Side-chain replacements in an antibody Fv directed at NADPH-dependent 7-cyano-7-deazaguanine reductase

The starting design was an antibody Fv modelled against strands and adjoining loops of NADPH-dependent 7-cyano-7-deazaguanine reductase. All structures and binding effects described here were predicted by computation, and none was measured experimentally.

Target sequence: MVNFSMRYGEKAVKKVKLEIWDNPYPERDYEINISFPEFTCLCPRSGYPDFATINIVYVPDKKIAELKSLKLYFNSFRDVHVSHEEATNKIYSELKKKLSPRSLEVIGDFNPRGNVKTVVRVNSKMGE

Starting design: VH: QVQLVQSGAEVKKPGSSVKVSCKASGGSFLKVLIHWVRQAPGQGLEYLGYIFPKTDIANYNEKFKGRVTITADKSTSTAYMELSSLRSEDTAVYYCARQDLDGGEGAFQYWGQGTMVTVSS VL: DVVMTQSPLSLPVTLGQPASISCRSSQSLLDSNGINYLYWFQQRPGQSPRRLIYKASNRDSGVPDRFSGSGSGTDFTLKISRVEAEDVGVYYCMQDLFMPPTFGQGTKLEIK

Binder residues carry the prefix H: (heavy chain) or L: (light chain), and target residues carry none. Numbering is sequential along each chain and follows no antibody scheme.

The interface centred on the target strand residue Y48, which was surrounded by H:L33, H:H35 and H:Y50 and hydrogen-bonded to L:D96. H:Y50 and H:N59 bonded to the backbone of G47, while H:F52 and H:L101 lay against F51. To one side, H:T55 and H:I57 met the helical residue R78. The light chain reached the loops, with L:F98 and L:M99 at R45 and S46, and L:N33 at R113 and V116. Each variant was compared with the parent sequence, meaning the best design up to that point, and only favored variants were carried forward.

1. H:I57T/H:G103D/L:L97S gave a predicted loss. In CDR-H2, H:I57 had rested against R78 and D79, whereas H:G103 had no lasting contact and L:L97 only grazed R45 and S46. The variant could not be placed reliably on the target. Threonine may have offered too little nonpolar surface, but its effect was not separable from the other replacements.

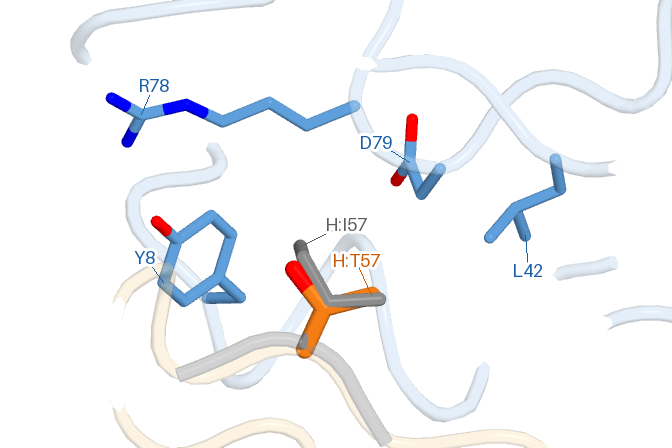
H:I57T is overlaid on the parent pose near L42, R78 and D79, with the old side chain gray, the new one orange and target residues blue. Only one of the repeated predictions is pictured each time, with dashes for its possible hydrogen bonds; the text follows the consensus of the predictions, so the two can differ.

2. H:Y50L was disfavored by the calculation. This CDR-H2 tyrosine had lain across G47, Y48 and P49 while hydrogen-bonding to the G47 backbone, and no dependable binding mode emerged without it. Leucine has neither the flat ring nor the hydroxyl, so hydrophobicity alone appeared insufficient here.

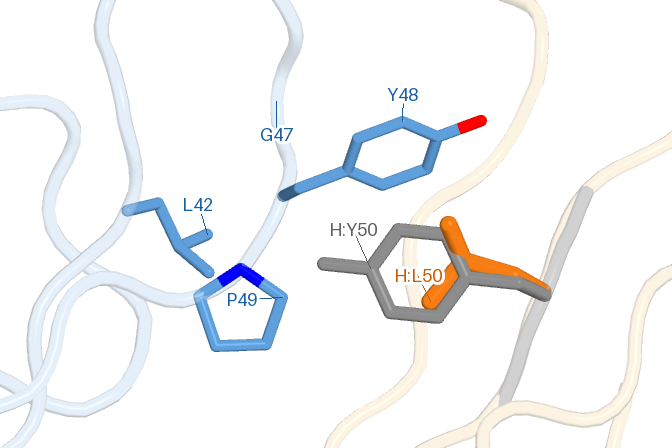
H:Y50L is overlaid on the parent pose beside G47, Y48 and P49.

3. A predicted loss also followed H:L33I. The CDR-H1 leucine had fitted against Y48 and P49, but its isomer left the placement of the Fv uncertain. Isoleucine branches closer to the backbone, which suggested that this site was sensitive to side-chain shape.

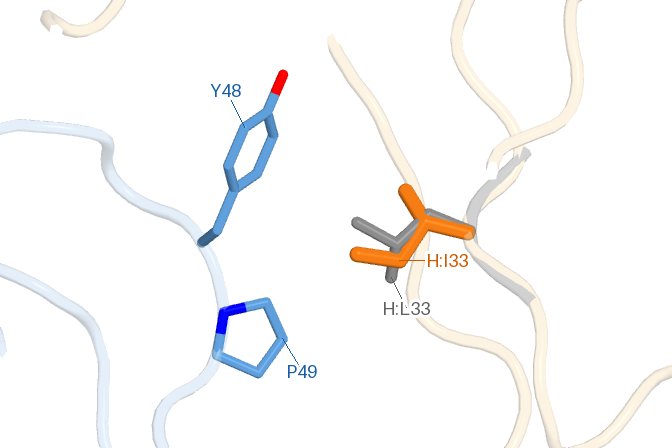
H:L33I is superimposed on the parent pose next to Y48 and P49.

4. L:L97H produced a predicted gain. Where the CDR-L3 leucine had merely brushed R45 and S46, histidine settled against R45 and hydrogen-bonded to it through both backbone and side chain. The backbone of L:M99 also acquired a bond to Y8. A polar ring able to accept a hydrogen bond probably suited arginine better than a hydrocarbon did. This variant became the parent sequence.

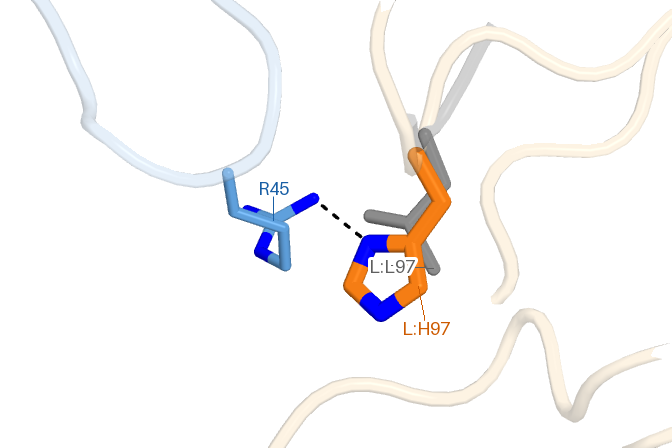
L:L97H is shown with target residue R45.

5. H:F52L/L:N33R/L:F98P was strongly disfavored by the calculation. In the parent sequence, H:F52 of CDR-H2 had covered P49 and F51, L:N33 of CDR-L1 had touched V116, and L:F98 of CDR-L3 had lain along R45. No credible complex was obtained. The removal of two aromatic rings, a positive charge near R113 and the backbone constraint of proline were all possible causes.

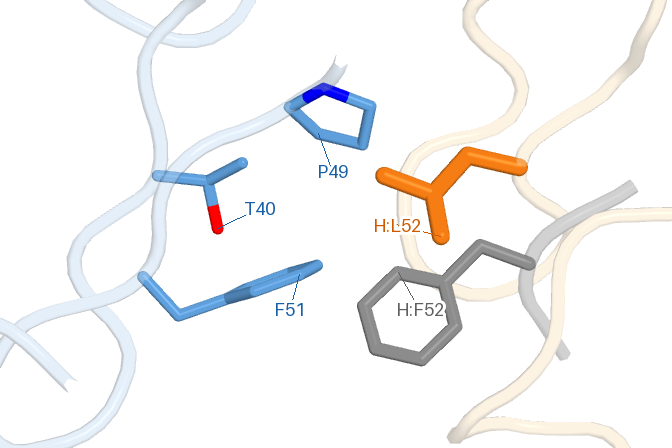
H:F52L is shown with T40, P49 and F51.

6. At the same positions, H:F52W/L:N33F/L:F98L led to a predicted loss. Tryptophan kept the P49 and F51 contacts and added T40, L:F33 met both R113 and V116, and L:L98 stayed against R45. However, the Fv shifted, and L:M99 lost its bond to Y8 and its packing against S46. The larger rings may have made local contacts at the expense of the overall fit.

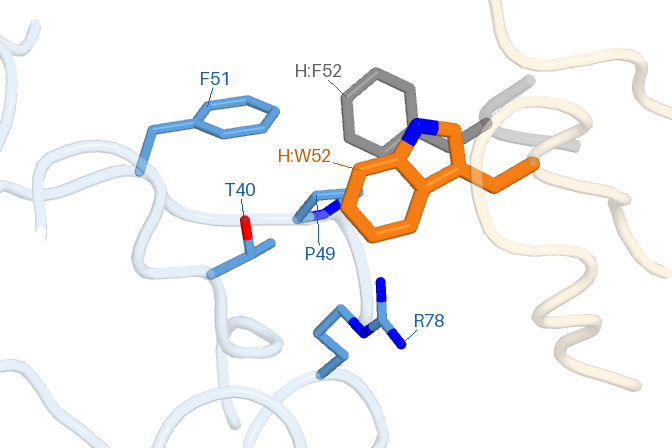
H:F52W appears among T40, P49, F51 and R78.

7. The single replacement L:M99P caused a large predicted loss. This CDR-L3 methionine had contacted Y8 and S46, and its backbone had hydrogen-bonded to Y8 and to the backbone of R45. The variant had no well-defined position on the target. Proline lacks an amide hydrogen and restricts loop geometry, so it probably disrupted that backbone pairing.

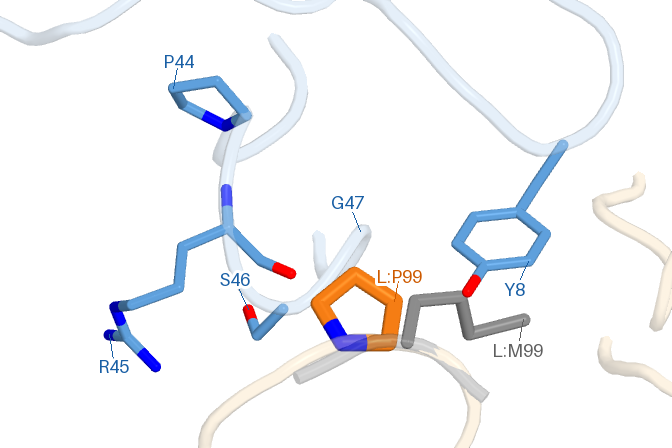
L:M99P is overlaid on the parent pose near Y8, R45 and S46.

8. For H:Y50W/H:F52R/L:D96N, the predicted loss was again large. The original residues had together engaged G47, Y48, P49 and F51, and the variant could not be docked with confidence. Tryptophan removed the hydroxyl at G47, arginine brought charge to a nonpolar patch, and asparagine neutralized the CDR-L3 partner of Y48. Any of these could have contributed.

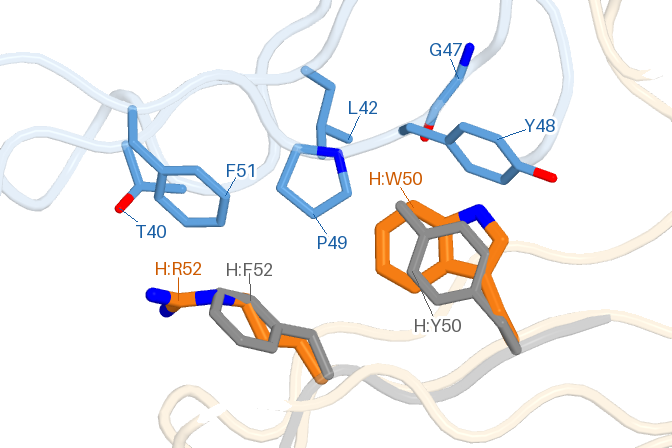
H:Y50W/H:F52R is superimposed on the parent pose with G47, Y48, P49 and F51.

9. H:T55Y/L:I35T/L:M99A was favored by the calculation and became the parent sequence. In CDR-H2, tyrosine retained the R78 contact and extended to T40. L:A99 preserved the backbone bond to R45 and the packing against S46, suggesting that the long methionine was dispensable. Its Y8 contacts disappeared, however, and L:T35 in CDR-L1 only skimmed G114, where isoleucine had packed. H:Y50 also ceased packing against G47, as did H:I57 against D79. The reach of the new tyrosine plausibly outweighed these losses, although it was not tested alone.

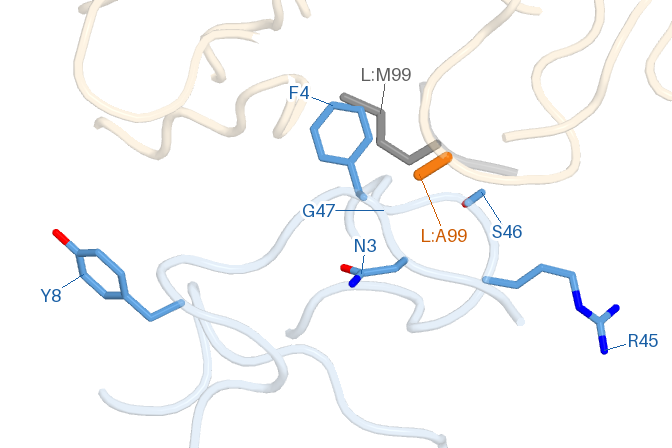
L:M99A is shown with Y8, R45 and S46.

10. H:L101V/L:D31N/L:P101Y left predicted binding essentially unchanged and was not retained. In CDR-L3, tyrosine packed against Y48, which proline had scarcely reached, and bonded to the S46 backbone. H:Q99 also gained packing and a hydrogen bond with Y48. Conversely, the shorter H:V101 in CDR-H3 nearly lost F51, H:Y50 parted from Y48, and H:F52 parted from P49. Neither L:D31 nor L:N31 made a steady contact. The new and lost interactions appeared to cancel.

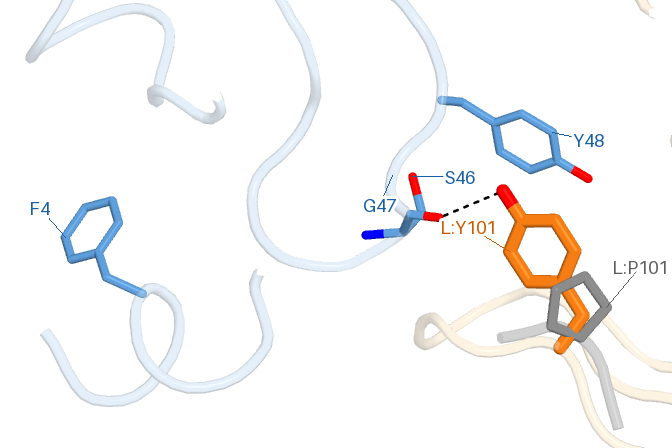
L:P101Y appears beside S46, G47 and Y48.

11. H:I57L/H:A58F/H:A107L incurred a large predicted loss. H:I57 had leaned on R78, its neighbour H:A58 had no regular target partner, and H:A107 in CDR-H3 had just reached Y48. Enlarging both alanines may have crowded the loops, but without a trustworthy complex the cause remained unresolved.

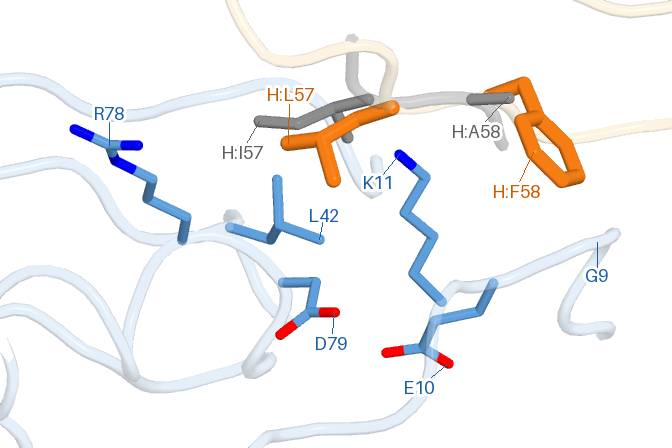
H:I57L/H:A58F is shown with K11, L42, R78 and D79.

12. With H:I57V/H:D100E/L:N33G came a predicted gain and a new parent sequence. Valine contacted L42, R78 and D79, where isoleucine had met only R78. H:E100 in CDR-H3, like the aspartate before it, made no persistent contact. L:G33 gave up the asparagine's bond to the R113 backbone and only brushed G114, N115 and V116. A compact, nonpolar, beta-branched residue may have suited H:57 better than threonine or leucine, though each was tested alongside other replacements.

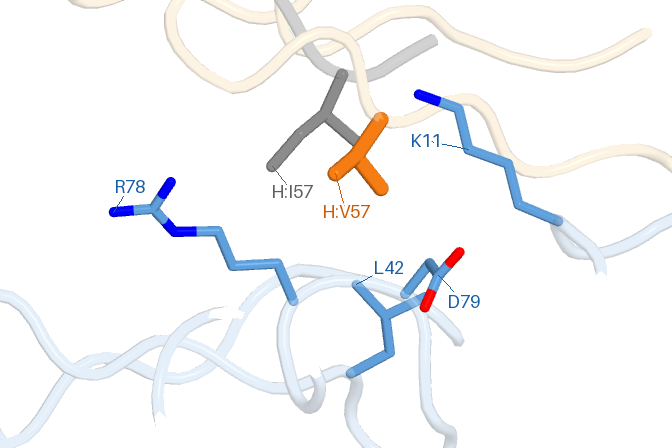
H:I57V appears among K11, L42, R78 and D79.

13. H:D56Y/H:A107M/L:D31S was heavily disfavored by the calculation. H:D56 in CDR-H2 had lacked a stable contact, H:A107 had grazed Y48, and L:D31 in CDR-L1 had grazed R113 and G114. No reliable arrangement was found, and such marginal contacts did not explain the result. As in variant 11, H:A107 had been enlarged, hinting at limited room near Y48.

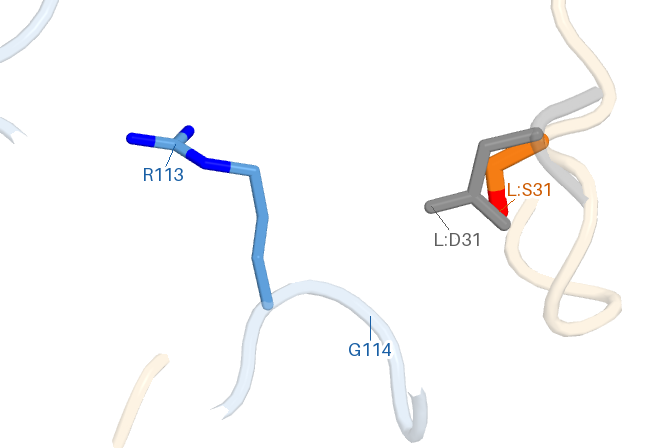
L:D31S is overlaid on the parent pose near R113 and G114.

14. H:Y55R/L:G33N/L:H97S resulted in a large predicted loss. In the parent sequence, H:Y55 had bonded to E38 and rested on T40 and R78. Arginine formed hydrogen bonds with all three but lost the packing. Similarly, L:S97 offered R45 only a backbone bond in place of histidine's side-chain bond and packing. L:N33 contacted G114 more fully than glycine had, and L:D31 gained a salt bridge with R45. The new polar interactions apparently failed to compensate for the two missing rings.

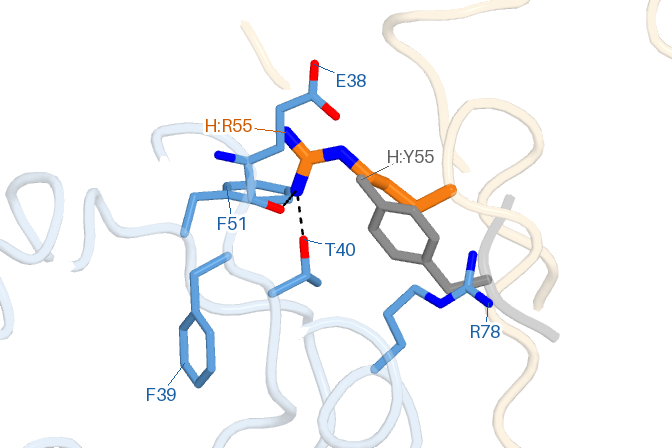
H:Y55R is shown with E38, T40 and R78.

15. H:Q99I/L:H97W/L:A99D was strongly disfavored by the calculation. H:Q99 in CDR-H3 had lightly touched Y48, while L:H97 and L:A99 had together held R45 and S46. The variant yielded no convincing binding geometry. Tryptophan may have been too bulky, or aspartate costly to bury despite the nearby arginine, but neither was isolated from the heavy-chain replacement.

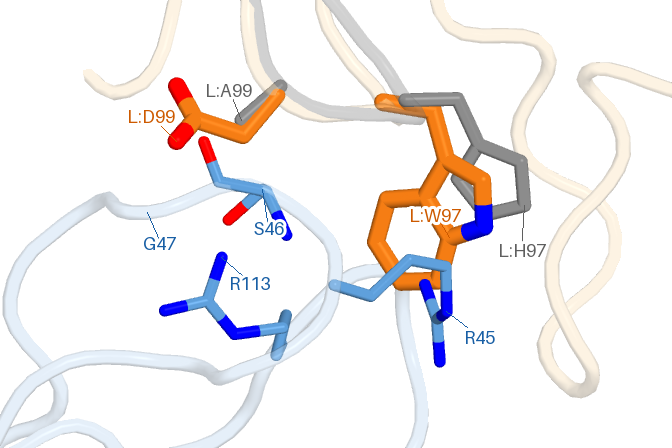
L:H97W/L:A99D is superimposed on the parent pose near R45, S46, G47 and R113.

The best design was variant 12, which carried H:T55Y/H:I57V/H:D100E/L:N33G/L:I35T/L:L97H/L:M99A relative to the start. Its overall predicted gain was large, although its interface was modelled with only moderate confidence. In that model, H:N59 also hydrogen-bonded to H81, and the framework residue H:K65 lay against Y8.

Final design: VH: QVQLVQSGAEVKKPGSSVKVSCKASGGSFLKVLIHWVRQAPGQGLEYLGYIFPKYDVANYNEKFKGRVTITADKSTSTAYMELSSLRSEDTAVYYCARQELDGGEGAFQYWGQGTMVTVSS VL: DVVMTQSPLSLPVTLGQPASISCRSSQSLLDSGGTNYLYWFQQRPGQSPRRLIYKASNRDSGVPDRFSGSGSGTDFTLKISRVEAEDVGVYYCMQDHFAPPTFGQGTKLEIK

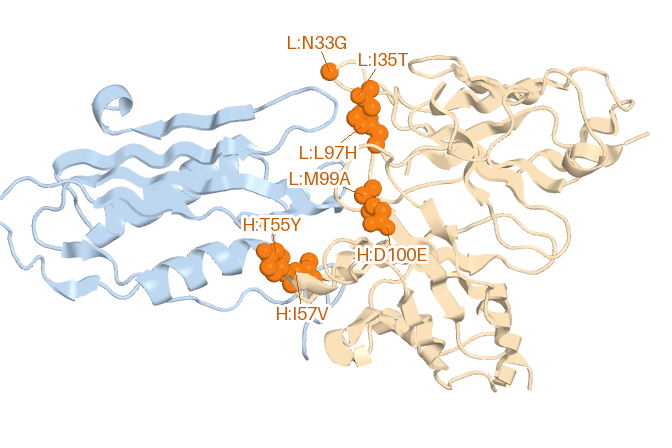
The final complex is shown with the target pale blue, the binder pale orange and side chains that differ from the start as orange spheres.

Overall, the predictions favored a binder that preserved a close fit around G47, Y48, P49 and F51. That core comprised leucine at H:33, aromatic rings at H:35, H:50 and H:52, and hydrogen bonds from H:Y50, H:N59 and L:D96. At R45 they favored histidine at L:97, the only gain traced to a single replacement, next to L:F98 and a residue such as alanine that left the L:99 backbone free to pair. Near T40 and R78, the preferred designs carried tyrosine at H:55 and a compact hydrophobic residue at H:57. The calculations argued against isoleucine at H:33, leucine at H:50 and proline at L:99. Less directly, they also argued against bulk at H:107, replacement of H:F52, and trading well-packed rings for polar contacts alone.